The target is a bacterial CBS domain-containing protein.

Target sequence: MKKVKDHLNEQRYWDIFTITETASLFDAAKLMHKNKIGALMISKGDVAKLSKSSIVGILTERDIVYALSAGPEAIGEKKVSDFMTKKLIFTCPDTSNDDAKKLMLENQIRHLPVFSDEHLVGIISMRDVFNS

Starting minibinder sequence: GEEEEAREVVERIMSGDEEFREAMEAVVEAGESGSREAIRRAIRLVREQEDESYVLYVLAQGLLARRQGDPEAARVFRLIARLFRRRMEEERRQ

Computed backbone of the complex, before any changes:
Amino acid sequence: MKKVKDHLNEQRYWDIFTITETASLFDAAKLMHKNKIGALMISKGDVAKLSKSSIVGILTERDIVYALSAGPEAIGEKKVSDFMTKKLIFTCPDTSNDDAKKLMLENQIRHLPVFSDEHLVGIISMRDVFNS
Amino acid sequence: GEEEEAREVVERIMSGDEEFREAMEAVVEAGESGSREAIRRAIRLVREQEDESYVLYVLAQGLLARRQGDPEAARVFRLIARLFRRRMEEERRQ
């Protein structure tokens, strides 16, 4: 049975990318595109920190699409904090793939942050879990 | 550079299925026109795609270039739009 941590062991890095809550949605979109990722962890301040106390949300491609439906000017005028999901649904390395799939489906999310105690150690995607 | 980036984006788009390419046509039109109806149509089609990052990036570049006067974003978007339309026209003639 594969677990969330097995994805971490099979790849050299989980690509954990952060951006501050005051950044623009355009900056978020550029970072996602540059690194070929669909989600960013959002930090409280200018210095990204990888702990539960410093991570204040998650922003996905879907969130940006929703923001643009309210008005195209949002891409340059609105901040990540205006559209990020503040209530984090997350998992831990020992969670099974099946439980991770279930958690994603039940909460209608495609990205699931992985915390080992207080530290963010990765983000898994639905693609990761379904292709394994 | 900018030309290689645009070419890479277009090649990735052209490798997609018909639905993905249709979504990208709408995205390019939305960025070129800026009209509310075009943008709404593009967003609707984008929401149906699994690989939203390329669609979102192209749309964001187009919208930003028009609204904020960002010359680099405008150049990248115009290159993407032109190359994409040429590739779509070539494909349809075959």

All structures and effects on binding described here are computed predictions, not measurements.

Trial 1 applies I43M+R47M to the starting design, the first parent. Both positions lie in binder helix 3, where I43 rests against target L68 and S69, and R47 lies on target V65 and Y66, hydrogen bonding to the latter. The variant scores below the parent. It has no reliably predicted placement on the target, and the effects of the two methionines cannot be separated.

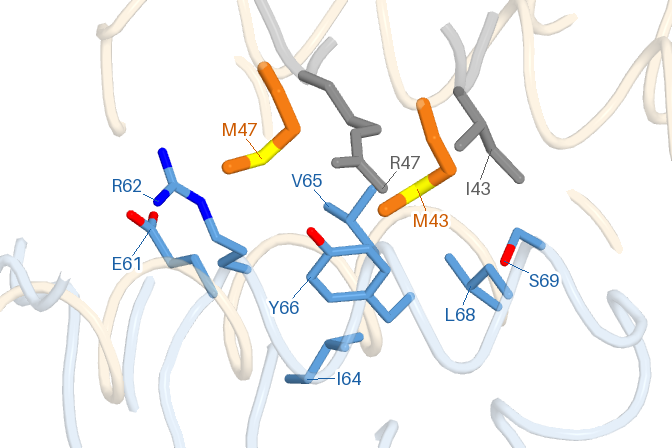
I43M+R47M overlaid on the parent's pose near target V65, Y66, L68 and S69, with old side chains gray, new ones orange and target residues blue. In every panel, a dashed line is a polar contact in that particular model; a bond that most other predictions lack is treated as absent in the text.

Trial 2 makes the single substitution I43V, shortening the side chain that meets target L68 and S69. This design comes out behind in the prediction. Its pose is uncertain, but valine, one carbon smaller than isoleucine, may fill the space against the target helix less completely.

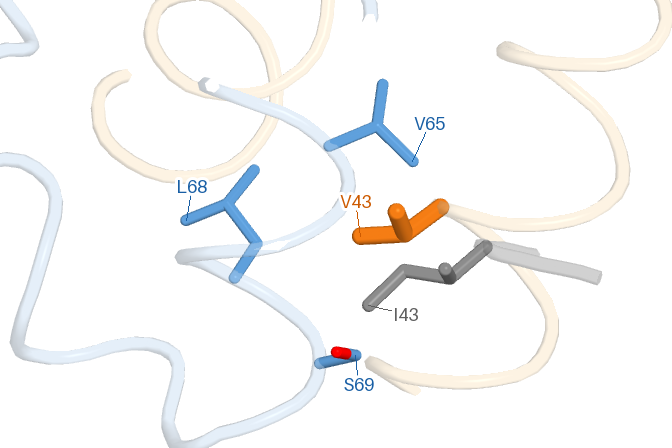
I43V overlaid on the parent's pose, beside target V65, L68 and S69.

Trial 3 turns to binder helix 4 with Y57K, replacing a ring that lies against target K30 and H33. The result is a poorer predicted binder. No dependable pose emerges; plausibly, lysine gives up a broad packing surface while bringing positive charge toward target K30.

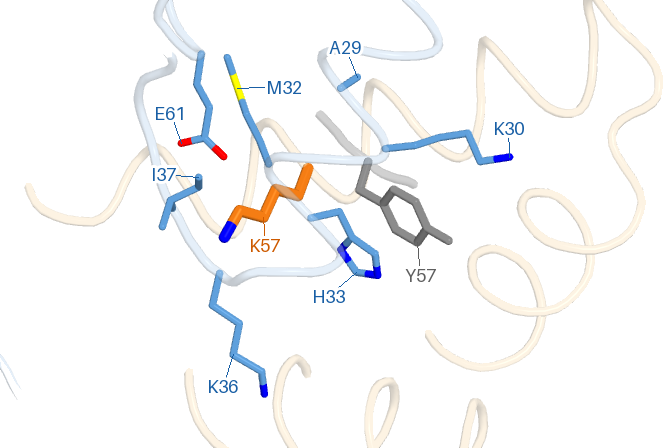
Y57K among target residues including K30, H33 and K36.

In trial 4, R47W puts tryptophan in place of the arginine that contacts target V65 and hydrogen bonds to Y66. The prediction places it behind the parent. With no trustworthy pose, the cause is open, though a rigid indole may be unable to match arginine's flexible reach and polar tip.

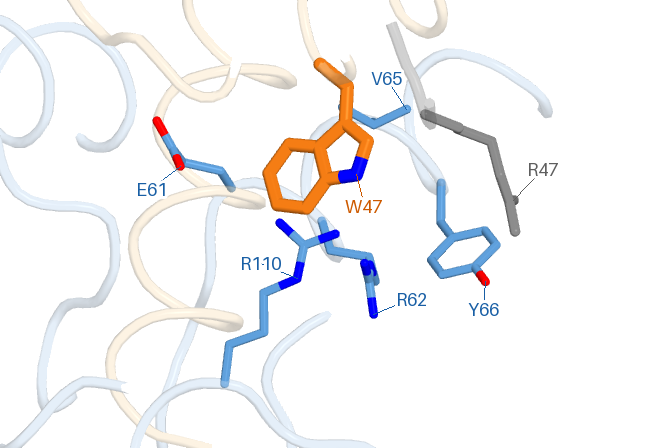
R47W overlaid on the parent's pose, near target R62, V65 and Y66.

Trial 5 tests Y54D in helix 4, where the tyrosine leans on target H33. The variant scores far above the parent and takes its place. D54 forms a hydrogen bond to H33, while elsewhere binder E52 gains a salt bridge to target R127 and binder Q68 meets target G76. A short carboxylate probably suits the histidine better than a bulky ring does, and the distant gains suggest that the whole helix settles differently.

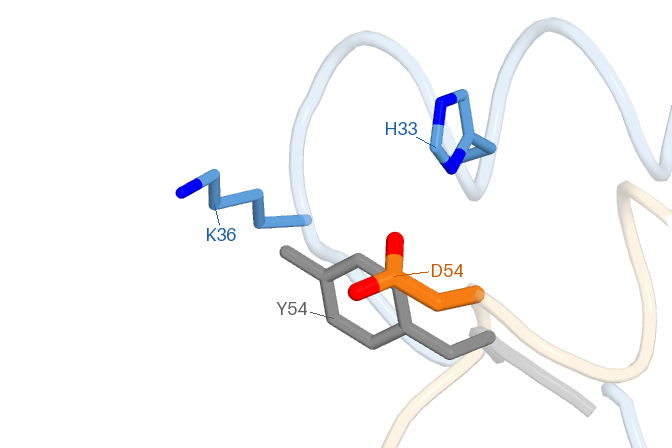
Y54D beside target H33 and K36.

Trial 6 adds S53D+Y57R to the new parent. Binder S53 has a backbone hydrogen bond with target E61, and binder Y57 covers target K30 and H33. The pair comes out far behind in the prediction. The binder adopts a different pose, in which D53 has no consistent partner and R57 lies against target H33 and K36. Repulsion between the aspartate and E61 could contribute, as could loss of the aromatic ring.

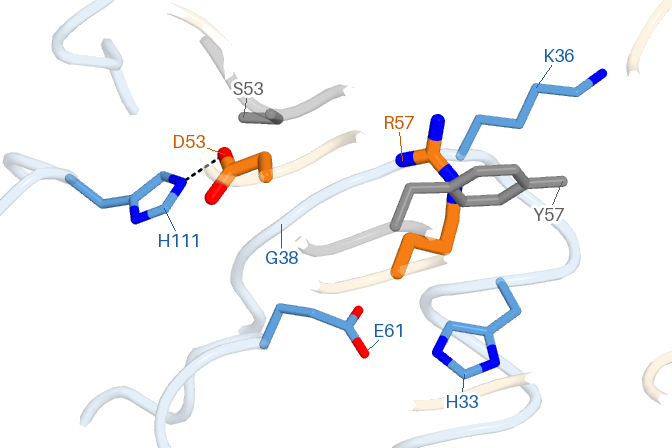
S53D+Y57R near target H33, K36 and E61, with the parent overlaid on the new pose.

Trial 7 alters two well-separated sites on helix 4 with E52R+L64Y. In the parent, E52 pairs with target R127 and L64 touches target F26. This variant is a better predicted binder and becomes the parent, with Y54D retained. R52 only grazes target E61, R62 and V65, whereas Y64 spreads across target F26, I75 and G76. Binder L56 gains contact with target V65, and binder S53 loses its backbone hydrogen bond to E61. The benefit may come from removing a negative charge near E61, from the wider ring, or both.

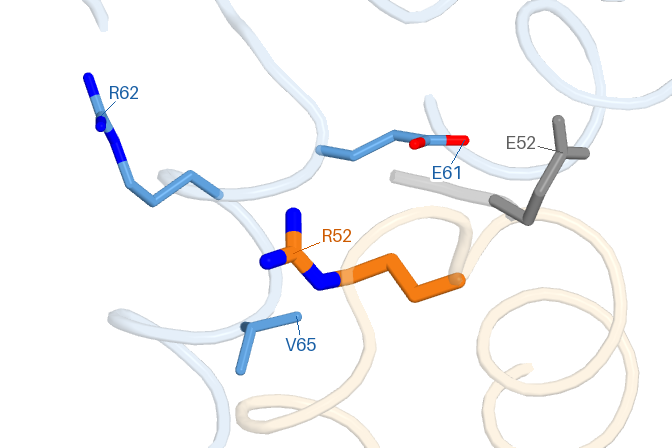
E52R near target E61, R62 and V65, with the earlier binder overlaid on the new pose.

Trial 8, L56H, changes a helix 4 leucine nestled among target E61, I64 and V65. It scores far below the parent, and the binder cannot be placed with confidence. A flat, polar imidazole is probably ill suited to the aliphatic surface of I64 and V65.

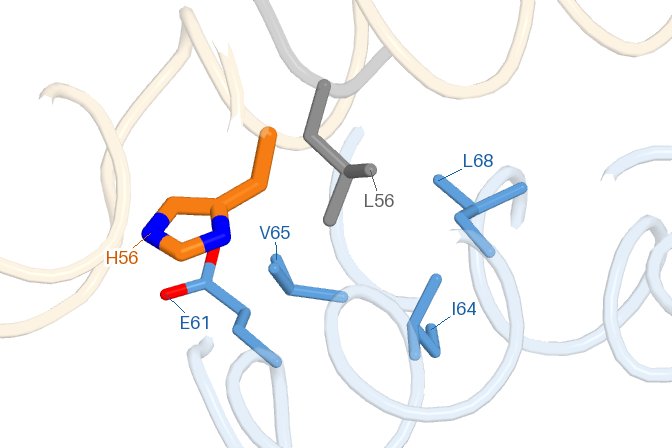
L56H among target E61, I64, V65 and L68.

Trial 9 returns to the isoleucine on target L68 and S69 with I43N. A much poorer predicted binder results. N43 contacts target V65 instead, and although binder R36 reaches target P72, the hydrogen bonds from binder R47 to target S69 and from binder S53 to target E61 disappear. The small amide likely cannot replace hydrophobic packing against L68.

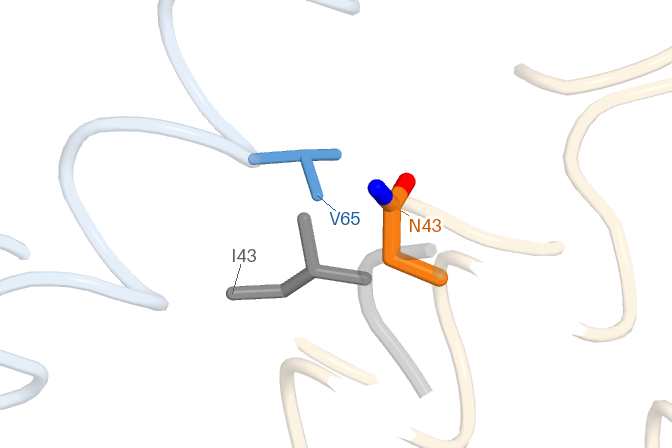
I43N beside target V65, with the parent overlaid on the new pose.

Trial 10 introduces V9I in helix 1, where valine just brushes target H33. Predicted binding is essentially unchanged, so the parent stays. Isoleucine does make fuller contact with H33, but extra packing at this peripheral site seems to be worth little.

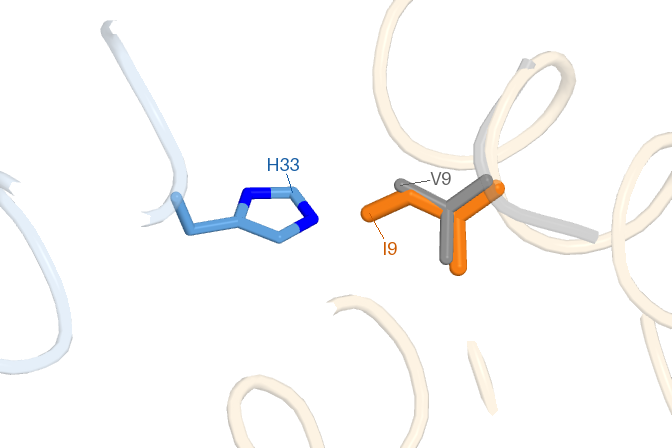
V9I beside target H33.

Trial 11 combines A60S+Y64Q in helix 4. Both original residues touch target F26 and I75, and Y64 also reaches target G76. The combination is predicted to diminish binding greatly. The pose shifts: S60 keeps the alanine's partners, Q64 retains only F26, and binder S53 loses its hydrogen bond to target E61. Added polarity against a hydrophobic patch is a likely cost, though this trial alone cannot assign it to either substitution.

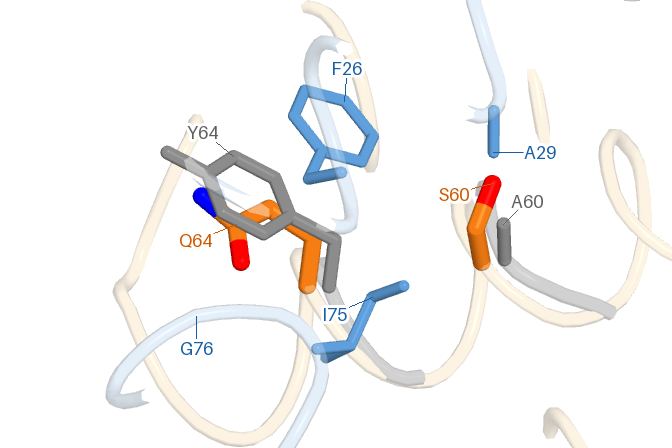
A60S+Y64Q near target F26, A29, I75 and G76.

In trial 12, Y64M exchanges the ring spanning target F26, I75 and G76 for a flexible nonpolar chain. It scores about level with the parent, which is kept. M64 still meets F26 and I75, while binder R67 loses contact with target E73. An aromatic ring appears unnecessary here.

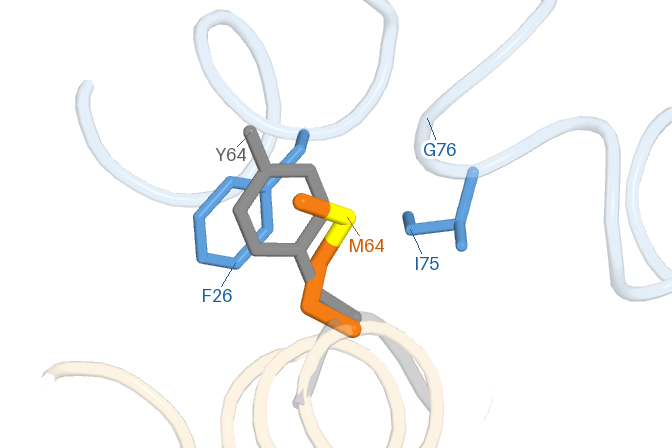
Y64M beside target F26, I75 and G76.

Trial 13 tests Y57E+A73L. Binder Y57 now rests on target H33, and A73, in binder helix 5, lies at the fringe of target F26. The variant falls far behind in the prediction and has no reliable pose. Losing the tyrosine's packing would fit the result of Y57K, but the larger residue at binder position 73 may also interfere.

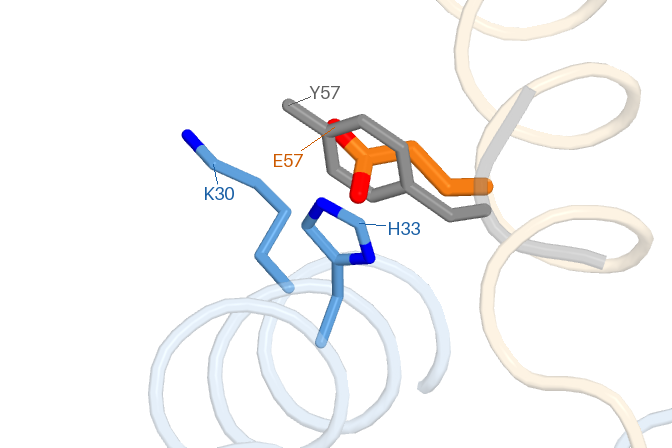
Y57E beside target K30 and H33.

Trial 14 makes R12Q+L63D. R12, in binder helix 1, sits near the similarly charged target K36, and L63, in helix 4, presses against target L68. This design is a far poorer predicted binder, with no well-defined placement. Any relief of repulsion is presumably outweighed by setting a carboxylate against leucine, although the two effects are not separated.

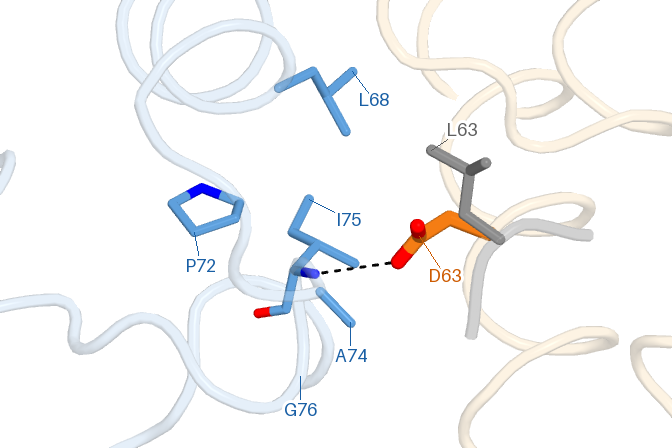
L63D near target L68, P72 and I75.

Trial 15 changes only the leucine that meets target L68, through L63A. It too scores far below the parent and yields no dependable pose. Because alanine adds no charge, loss of hydrophobic bulk appears sufficient to undermine this site.

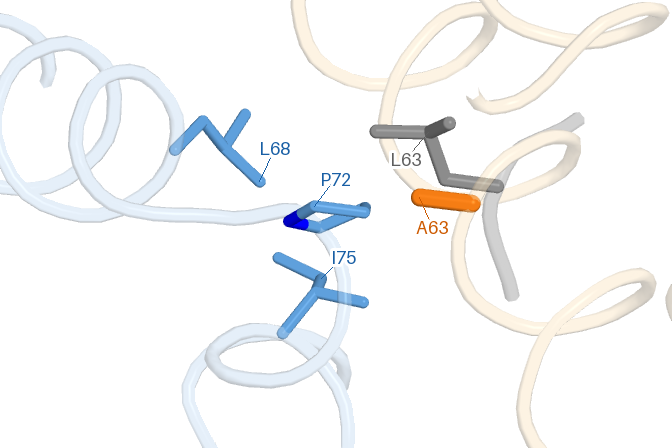
L63A beside target L68, P72 and I75.

Trial 16 pairs Y64Q+R67Q in helix 4, replacing the tyrosine on target F26, I75 and G76 and the arginine on target E73. The prediction is about even, and the parent is retained. Q64 touches only F26, and Q67 meets target P72 and E73. Binder L63 gains target I75, while binder R47 loses its hydrogen bond to target S69. Tolerance of Y64Q here points toward A60S as the main liability in trial 11, unless R67Q compensates.

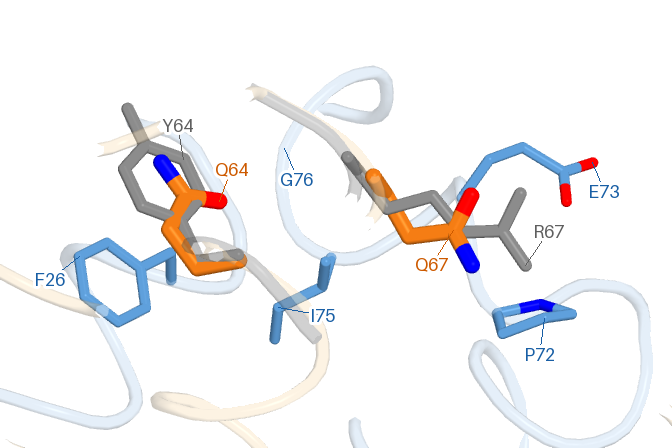
Y64Q+R67Q near target F26, P72, E73, I75 and G76.

Trial 17, I43K, places a long, charged side chain where isoleucine meets target L68 and S69. The substitution is predicted to diminish binding sharply. K43 lies on target V65 and hydrogen bonds to S69, and binder R47 loses those same contacts. Binder S53 trades its hydrogen bond to target E61 for a backbone one, and binder L59 reaches L68. Lysine seems to displace a useful neighbor without supplying isoleucine's packing.

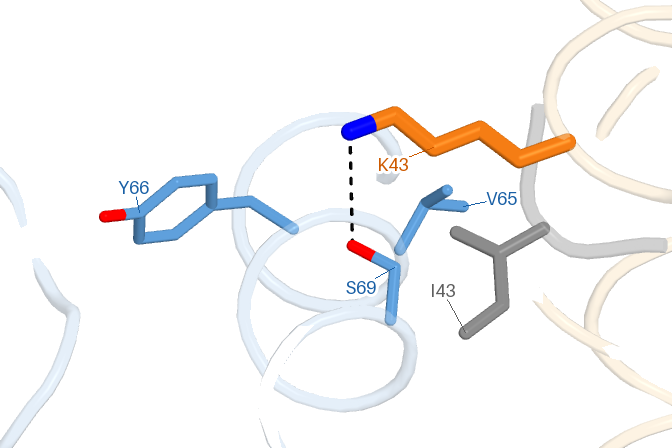
I43K near target V65, Y66 and S69, with the parent overlaid on the new pose.

In trial 18, I43V+L63F changes two residues that share target L68, with I43 also touching target S69. The variant comes out far behind in the prediction. V43 keeps both partners, but F63 lies on target P72 instead, and binder L59 meets L68. Binder R47 loses its hydrogen bond to S69, and binder S53 switches to a backbone bond with target E61. Both substitutions remain hydrophobic, which suggests that size and shape also matter around L68.

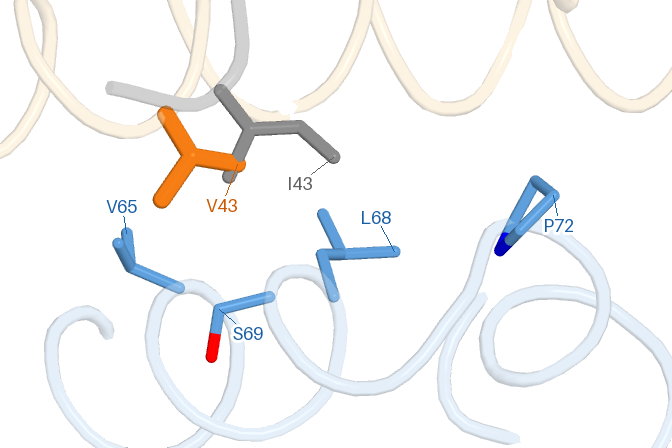
I43V near target V65, L68, S69 and P72.

Trial 19 tests R52L+Y64S. Binder R52 skims target E61, R62 and V65, while binder Y64 covers target F26, I75 and G76. The variant scores about the same as the parent and is not carried forward. L52 lies against E61 and R62, and S64 keeps only F26. Binder R47 and Q49 gain backbone hydrogen bonds with R62, and binder L59 meets target L68, but binder S53 loses its bond to E61 and binder A60 its contact with I75. Gains may offset losses, or neither the arginine nor the tyrosine may be specifically needed.

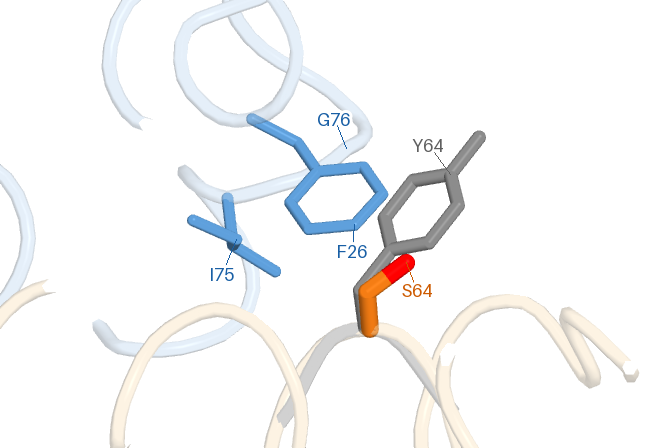
Y64S beside target F26, I75 and G76.

The best design overall is that of trial 7, carrying E52R+Y54D+L64Y. It is a far better predicted binder than the starting design, and its interface is modelled with confidence.

Final sequence: GEEEEAREVVERIMSGDEEFREAMEAVVEAGESGSREAIRRAIRLVREQEDRSDVLYVLAQGLYARRQGDPEAARVFRLIARLFRRRMEEERRQ

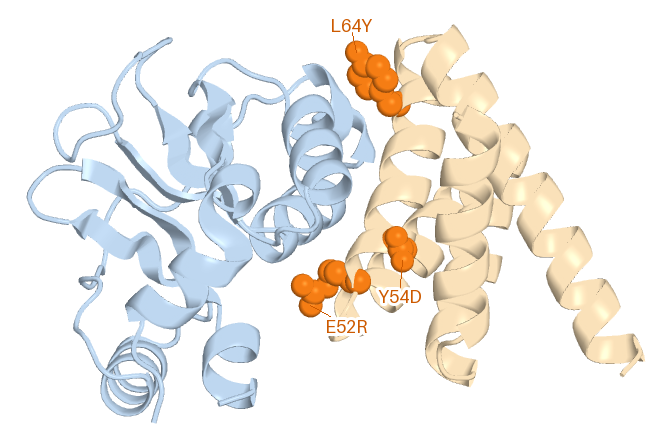
The whole final complex, with the target pale blue, the binder pale orange and the side chains of E52R+Y54D+L64Y as orange spheres.

The predictions favor a binder whose helices 3 and 4 present closely fitted hydrophobic side chains: I43 and L63 against target L68, and L56 against target I64 and V65. Every variant that alters one of these fares worse, so polar, charged or smaller replacements are best avoided. Alanine seems preferable at binder position 60, facing target F26 and I75, though that evidence comes from paired substitutions.

Around this core, the predictions favor aspartate at binder position 54, hydrogen bonded to target H33; Y54D is the only substitution that gives a large gain by itself. They also favor keeping binder Y57 on the same histidine, in preference to a charged residue, and binder R47 across target V65 and S69. Near target E61, binder S53 offers a hydrogen bond, and acidic residues at binder positions 52 and 53 appear unfavorable, although neither was tested alone. Binder position 64 is permissive, accepting methionine and, alongside other substitutions, glutamine or serine. Extra contacts at the margins bring little predicted benefit and do not make up for a disturbed hydrophobic core.